# Nanobody designs against a molybdopterin synthase sulfur carrier subunit

The target was the molybdopterin synthase sulfur carrier subunit from Planctomycetota: MGRVADEGIMLQVKLFAQARQLAGSTQIELPWSDGQNVSRLKTELGQRCPALVPLIPSLLVAINNVYAANEAEIRCSDEVACFPPVSGG

Starting nanobody (both chains are numbered sequentially): EVQLQASGGGLVQAGGSLRLSCAASGSGISVDLWAWYRQSPGKERELVAKSVGGTTTYADSVKGRFTISNDAAKNTVDLQMNSLKPEDTAVYYCNAEVFVRYGGRVDIYDVWGQGTQVTVSS

A model of the two together, with the target as the first chain:
């Protein structure tokens, strides 16, 4: 029968710049399940790492190096990176 | 390829000052996190100063004496080191998270400069 790998899979979320600084880590692992998207990812990040909560409203997400909107779906094999908007010079 | 070029080290008497500089080169880059690390003989590399999102952080041993600053337009970071002590003697390394943005894409690199020797004589 089909394996429920989707519910048992951990998604590695890479953190950069101020997100890395606030989390105190370069990455966080979150459970992945079918139907995961960027909006849900941001909610789960705040739950797993409360220090990130102030940053979450402005947090940018890239999926496989492509900027992704809140509605974008995240597959279990995707590379996910989170970081704040660029500071201008 | 993104590279960091560090400069400004040298020999100085205790109580003196040095300013280290580091520049990131590459097309279409920006840097949101800069750091300076140092490594003394027989010791592990340690964080000296970090600048990220306008917030600066310093190792306790250098607070009040060292100042990190960056110029986003030039993609450079400096470390002003005042009131130098013999224990500040080390090889200093600059480090950056470099973002390369083009179209709807973004690549992020953890980049290190070559070390620069700082020697503080007593």
């Amino acid at each position: 029968m089909g394996r429920v790998a989707d519910e048992g899979i951990m998604l590695q979320v890479k953190l950069f710049a101020q997100a890395r600084q606030l989390a105190g880590s370069t990455q966080i692992e979150l459970p992945w399940s079918d139907g995961q998207n960027v909006s849900r990812l941001k909610t789960e990040l705040g739950q797993r790492c409360p220090a990130l909560v102030p940053l979450i409203p402005s947090l940018l997400v890239a999926i496989n190096n492509v900027y992704a909107a809140n509605e974008a779906e995240i597959r279990c094999s995707d590379e996910v990176a989170c970081f704040p908007p660029v500071s201008g010079g | 390829e993104v590279q960091l070029q560090a400069s400004g080290g040298g020999l100085v008497q205790a109580g003196g000052s040095l300013r280290l500089s580091c520049a990131a080169s590459g097309s279409g880059i920006s840097v949101d996190l800069w750091a300076w690390y140092r490594q003394s003989p027989g010791k592990e590399r340690e964080l000296v100063a970090k600048s990220v999102g306008g917030t600066t952080t310093y190792a306790d041993s250098v607070k009040g004496r060292f100042t990190i600053s960056n110029d986003a337009a030039k993609n450079t970071v400096d470390l002003q080191m005042n009131s130098l002590k013999p224990e500040d003697t080390a090889v200093y390394y600059c480090n950056a998270e470099v973002f390369v943005r083009y179209g709807g894409r973004v690549d992020i690199y953890d980049v290190w400069g070559q070390g620069t020797q700082v020697t503080v004589s007593s």

All structures and outcomes here are computational predictions, and none comes from an assay.

## CDR1 and CDR2

The first design changed S to T at position 30, in CDR1, and scored below the starting nanobody. Binder S30 had only grazed target V86, and the threonine made no lasting contact. The nanobody also settled differently: its D32 gained contact with target F16, a hydrogen bond to the A17 backbone and a salt bridge with R20. Meanwhile binder K50 lost its hydrogen bond to target Q21, and binder V52 came away from A17 and Q21. The gains in CDR1 apparently did not make up for the losses in CDR2, and serine was kept.

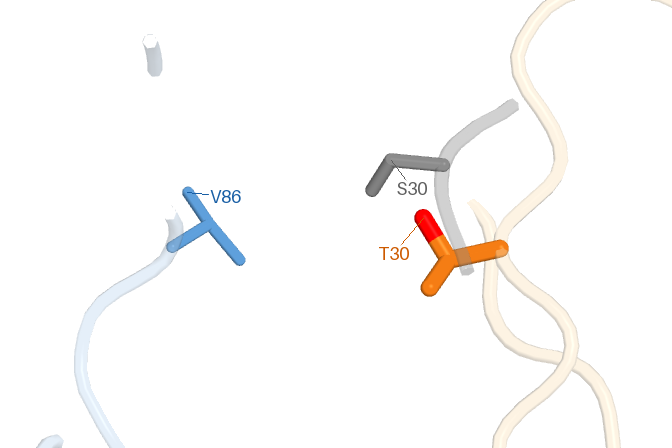
S to T at position 30 near target V86, with the old side chain in gray, the new one in orange and target residues in blue. Throughout, dashed lines are the polar contacts of just the one model drawn; the text goes by what most predictions agree on, which may be fewer bonds.

With K to G at position 50, in CDR2, the modelled interface improved. The lysine had donated a hydrogen bond to target Q21, but it also held a positive charge close to target R20. Glycine made only faint contact with Q21, while other binder residues engaged: Y37 hydrogen-bonded to R20, the T55 backbone hydrogen-bonded to Q21, and T57 rested against Q21. Removing the lysine probably relieved repulsion and made room for the target helix that carries these two residues. This became the best design so far.

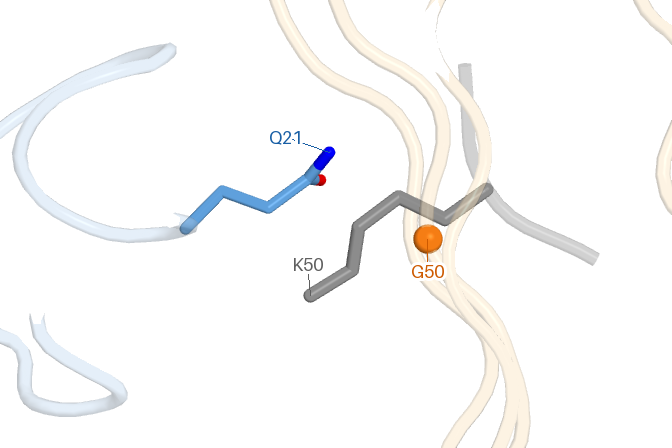
K to G at position 50, beside target Q21.

## The nonpolar contacts of CDR1 and CDR3

The next design combined L to I at position 33 with F to L at position 99, and it outperformed the best design so far in silico. In CDR1, L33 had touched target A17 and R20, whereas isoleucine touched only A17. In CDR3, F99 had spread across target F16, A17, F83 and V86, whereas leucine met only F83.

Although both positions made fewer contacts, the surrounding interface rearranged. The binder's W34 backbone gained a hydrogen bond to target Q21, and framework L47 came against Q21 and G24. Binder Y37 lost its bond to R20, and V52 and the T55 backbone lost their interactions with Q21. The new side chains may have let the helix seat more comfortably, though neither substitution could be credited alone. Both were carried forward with G50 as the best design so far.

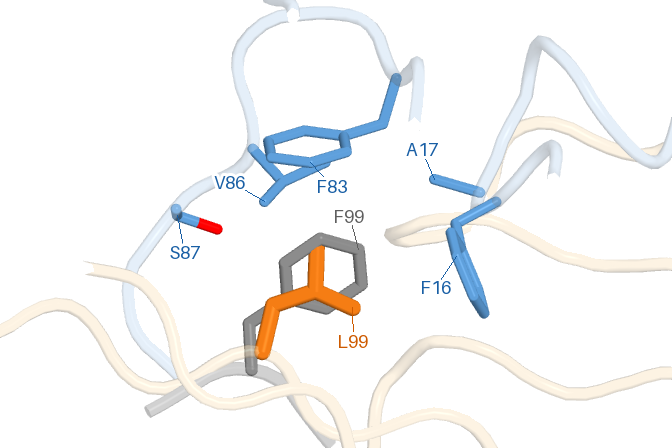
F to L at position 99, with target F16, A17, F83, V86 and S87.

## CDR3 along target N65 to Y67

V to T at position 106 was strongly disfavored by the calculation. Binder V106 had lain against target N65, Y67 and F83, and its backbone was hydrogen-bonded to N65, including a main-chain pairing. With threonine, the nanobody could not be placed reliably on the target, so no new contacts could be read. Threonine has nearly the shape of valine but replaces a methyl with a hydroxyl, which is likely to be costly beside aromatic rings. Valine stayed.

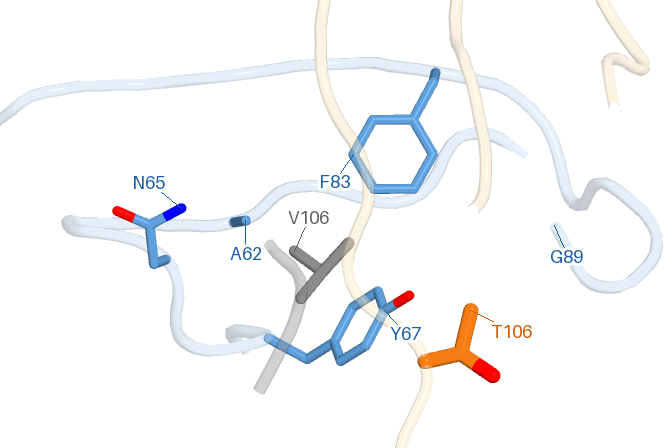
V to T at position 106, overlaid on the earlier design's pose, with target A62, N65, Y67 and F83.

A design with R to G at position 105 and V to F at position 106 came out far behind in the prediction. Binder R105 had leaned on target V66, while glycine only brushed N65, V66 and Y67. The phenylalanine kept valine's neighbors and added target A62. It preserved the main-chain pairing with N65 but lost the other hydrogen bond to that residue, and binder R101 came off Y67. The ring may have been too bulky, or glycine may have loosened the loop. Neither substitution was kept.

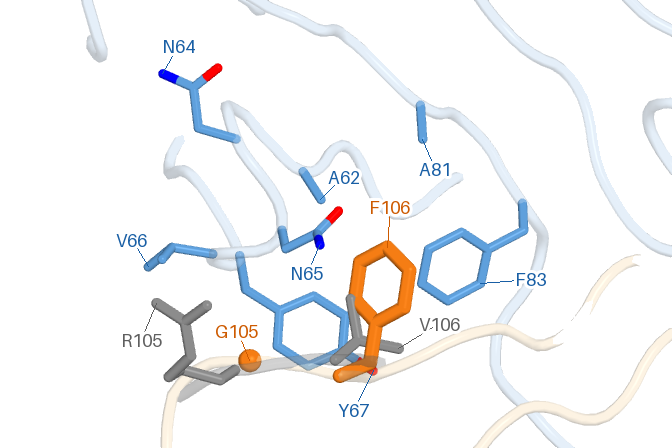
R to G at position 105 and V to F at position 106, with target A62, N65, V66, Y67 and F83 among the residues drawn.

## Around target Q21 and Y67

G to D at position 50, together with V to A at position 98, scored far below the best design so far. The aspartate formed a hydrogen bond to target Q21, which glycine had hardly reached. However, the backbones of binder W34 and S51 both lost their bonds to Q21, and binder L47 left target G24. Position 98 had no lasting target contact as either residue, so any effect there would have been indirect. The new side-chain bond may have displaced a better backbone arrangement, and the pair was dropped.

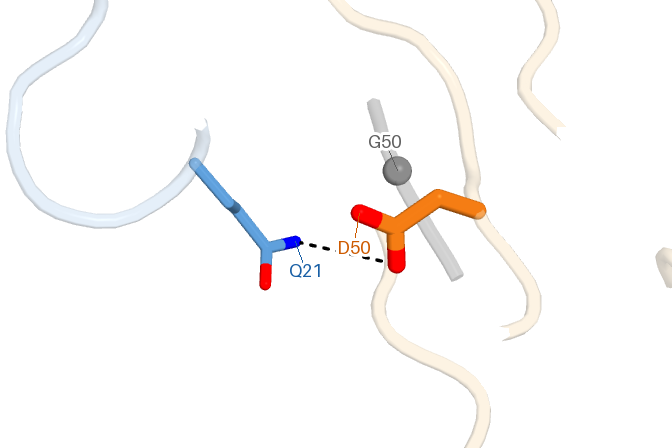
G to D at position 50, next to target Q21.

Substituting R to N at position 101, in CDR3, left the prediction essentially unchanged. The arginine had rested on target Y67, and asparagine kept that contact while adding a hydrogen bond to the same residue. The bond brought no evident gain, perhaps because it only replaced bonds to water. Arginine was retained.

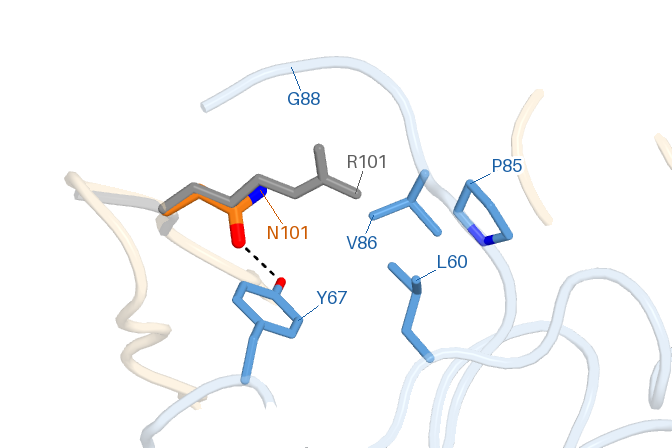
R to N at position 101, with target Y67 and nearby L60, P85, V86 and G88.

When G to A at position 50 was paired with S to V at position 51, the modelled interface deteriorated sharply. The alanine methyl sat against target Q21, but V51 lacked the backbone hydrogen bond to Q21 that S51 had made. Binder W34 lost its backbone bond to Q21 as well, and L47 lost target G24. These losses matched those in the aspartate design, suggesting that even a methyl at position 50 could crowd Q21, although the valine may have contributed. Both substitutions were discarded.

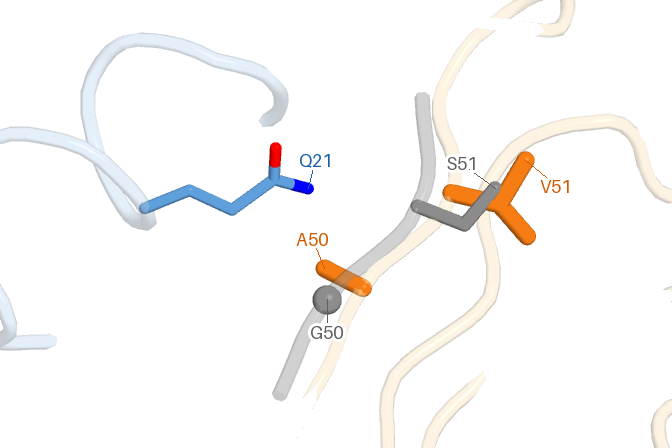
G to A at position 50 and S to V at position 51, with target Q21.

## CDR3 at target F16 and R20

The design carrying E to R at position 97 and R to K at position 101 underperformed by a wide margin in silico. Binder E97 had touched target F16 and R20, accepted a hydrogen bond from the A17 backbone and formed a salt bridge with R20. Binder R101 had contacted only Y67. The variant yielded no dependable model of the complex and was not kept. Charge reversal beside R20 was the likelier cause, since position 101 had tolerated asparagine, but the two substitutions were not separated.

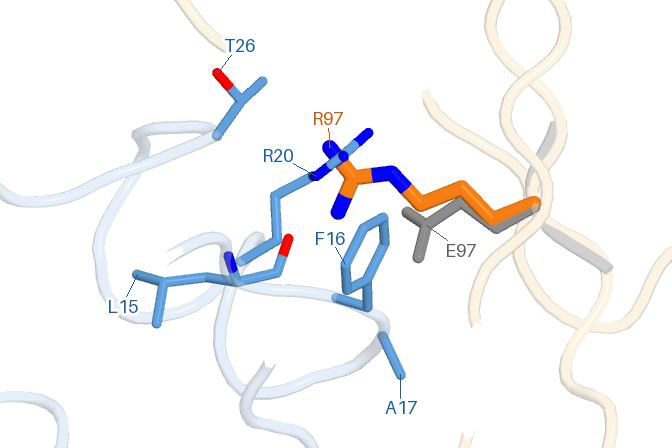
E to R at position 97, superimposed on the earlier design's pose, with target L15, F16, A17, R20 and T26.

I to D at position 108 with D to T at position 110 also scored far below the best design so far. Both original side chains had lain against target F16, and binder D110 had formed a salt bridge with target R20. The variant's placement was too uncertain to assign contacts. It would have put a carboxylate beside an aromatic ring and removed a charge partner of R20, either of which could have been damaging. I108 and D110 remained.

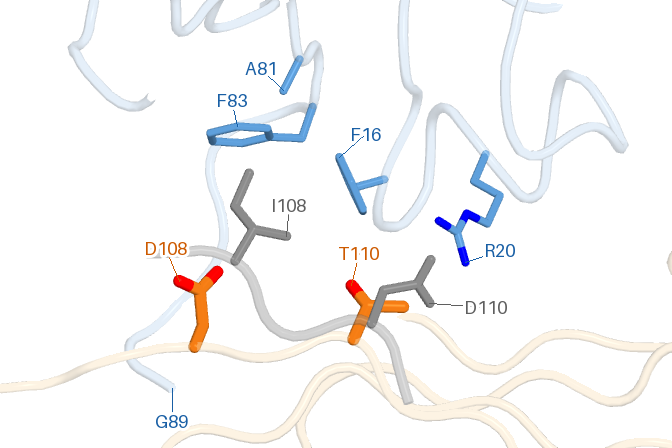
I to D at position 108 and D to T at position 110, laid over the earlier design's pose, with target F16, R20, A81 and F83.

## CDR2 against the target helix

The calculation heavily disfavored G to F at position 50, made on its own. Where glycine had scarcely met target Q21, the ring contacted A17, Q18 and Q21. Yet the backbone bonds from binder W34 and S51 to Q21 disappeared again, as did the contact between binder L47 and target G24. With no second substitution involved, this was the clearest sign that the helix needed the space left by glycine, which was kept.

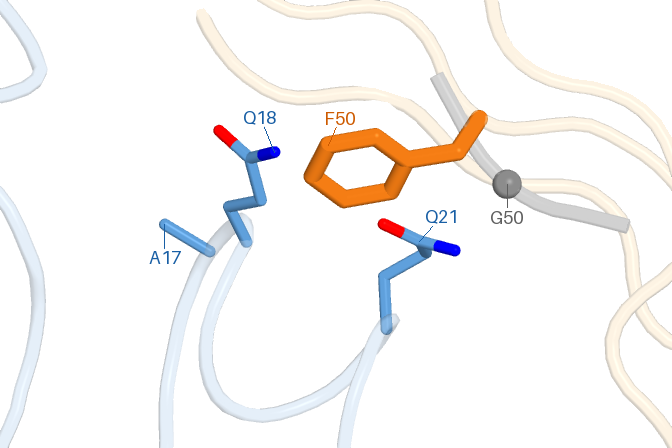
G to F at position 50, with target A17, Q18 and Q21.

Combining G to R at position 50 with T to P at position 55 put the design far behind in the prediction. Binder G50 and T55 had made only glancing contact with target Q21 and Q18, respectively, and no trustworthy binding arrangement emerged for the variant. Arginine would have restored bulk and positive charge near target R20, while proline could have distorted the CDR2 turn. Their effects could not be told apart, and neither was adopted.

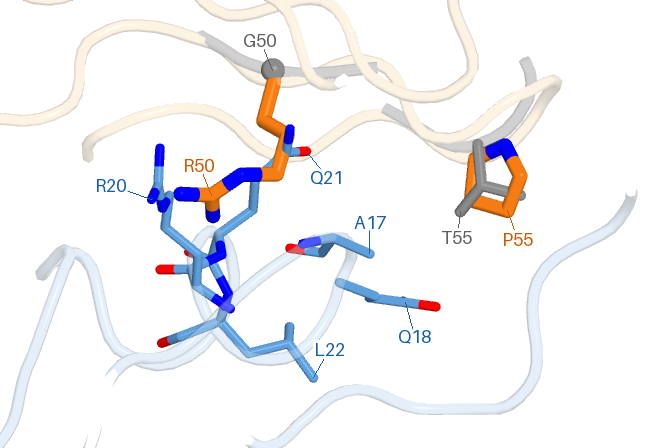
G to R at position 50 and T to P at position 55, overlaid on the earlier design's pose, with target A17, Q18, R20, Q21 and L22.

## The aromatic patch at target F16 and F83

A design with T to D at position 55 and I to L at position 108 scored below the best design so far. The aspartate skimmed target Q18 and Q21, where threonine had skimmed only Q18. Leucine kept isoleucine's contact with target F16 and also reached F83, but binder D110 lost its contact with F16. The different branching may have disturbed the fit, or the added charge in CDR2 may have been unhelpful. The pair was set aside.

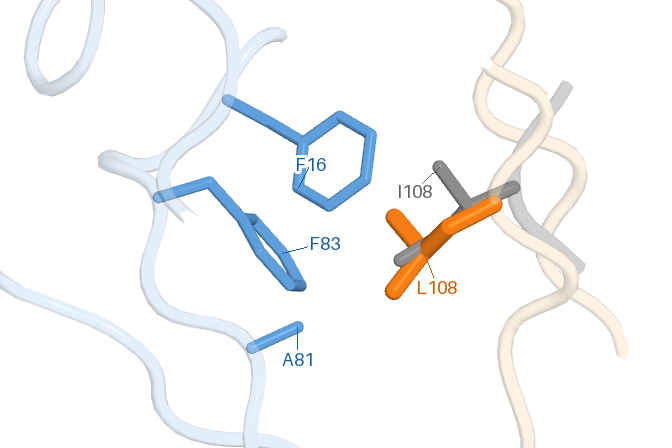
I to L at position 108, with target F16, A81 and F83.

The modelled interface deteriorated greatly with L to V at position 99. Leucine had reached target F83, whereas the shorter valine lost it and made only a marginal contact with V86. Binder D110 also came away from target F16, and a new hydrogen bond from binder D107 to target N65 did not compensate. The position seemed to need enough length to reach the aromatic patch, so leucine stayed.

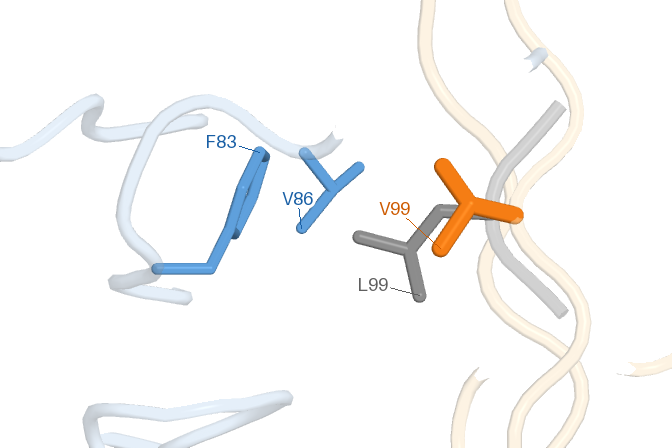
L to V at position 99, with target F83 and V86.

## The edges of the interface

R to Y at position 105 scored about level with the best design so far. Tyrosine lay against target V66 as arginine had, and binder L99 picked up contact with target F16. The V66 contact apparently needed no positive charge, since a ring served as well as arginine's long chain. The substitution was not carried forward.

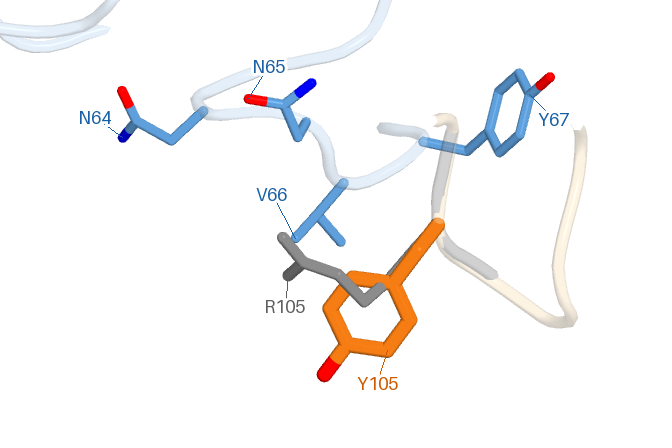
R to Y at position 105, with target N64, N65, V66 and Y67.

I to L at position 29, in CDR1, made no appreciable difference in silico. Neither side chain held a persistent contact with the target, which fitted the neutral result. Isoleucine was left in place.

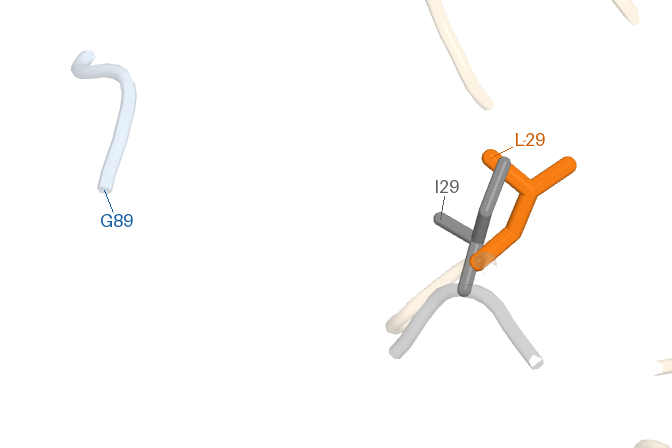
I to L at position 29, with target G89.

With I to F at position 29, the prediction was again about the same. Even the larger ring found no stable partner on the target, suggesting that this position lay outside the working interface. It was not adopted.

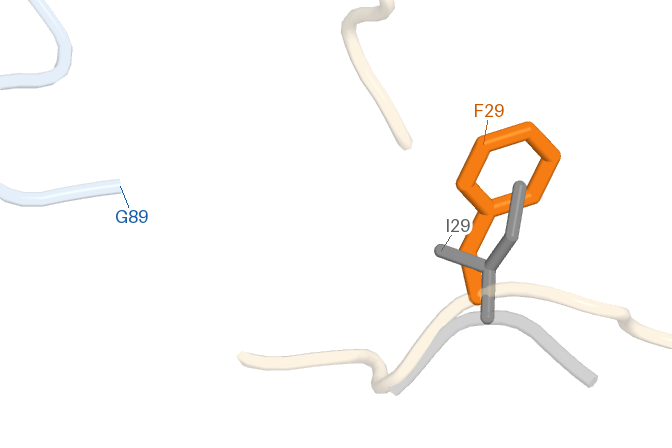
I to F at position 29, with target G89.

## CDR3 hydrogen bonds to target R20 and Y67

N to T at position 95, made alongside G to R at position 104, was strongly disfavored by the calculation. Binder N95 had hydrogen-bonded to target R20, and threonine made no consistent contact. R104 kept glycine's main-chain pairing with target Y67 and added another bond to that backbone. Elsewhere, binder L47 lost target G24, R105 lost V66 and D110 lost F16. The missing bond to R20, or strain from replacing a flexible glycine, could have accounted for the result. Neither substitution was kept.

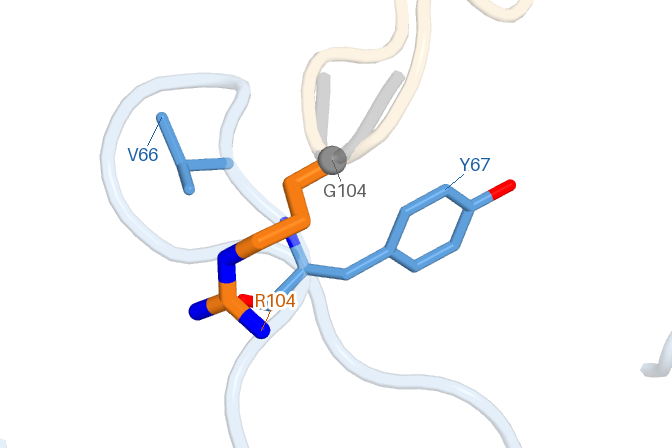
G to R at position 104, with target V66 and Y67.

## The resulting nanobody and what the target favored

The best design overall carried L to I at position 33, K to G at position 50 and F to L at position 99. It scored far above the starting nanobody, and its interface was predicted with confidence.

Its sequence was: EVQLQASGGGLVQAGGSLRLSCAASGSGISVDIWAWYRQSPGKERELVAGSVGGTTTYADSVKGRFTISNDAAKNTVDLQMNSLKPEDTAVYYCNAEVLVRYGGRVDIYDVWGQGTQVTVSS

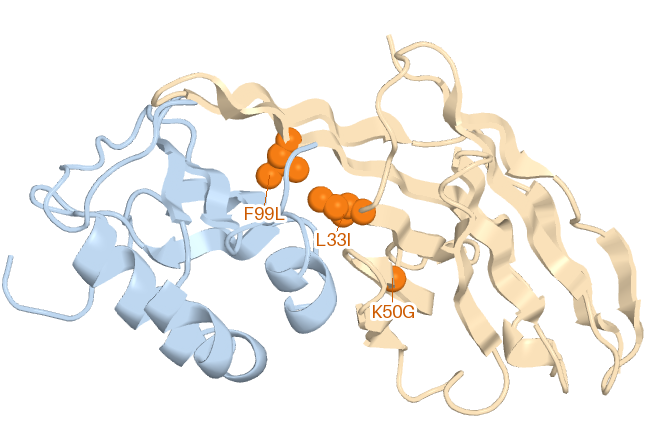
The whole final complex, with the target in pale blue, the binder in pale orange and the side chains that differ from the start as orange spheres.

At the target helix, the predictions favored leaving room for Q21. Glycine at binder position 50 went with backbone hydrogen bonds from W34 and S51 to Q21, while binder I33, L47, V52 and T57 made the surrounding contacts. Target R20 was best served by acidic and polar partners: E97 and D110 for salt bridges, and N95 for a hydrogen bond.

At target F16, F83 and Y67, the predictions favored closely fitted aliphatic side chains, namely binder L99, V106 and I108. The backbones of binder G104 and V106 paired with target Y67 and N65. There was more freedom at binder positions 29, 101 and 105, where some replacements were neutral.

The calculations argued against a side chain at position 50, a polar residue at 106 and a shorter one at 99. Designs that put positive charge near target R20 or removed its partners also fell behind, though mostly alongside a second substitution. An added contact at the substituted position was not enough, particularly when the backbone hydrogen bonds to Q21 were lost in exchange.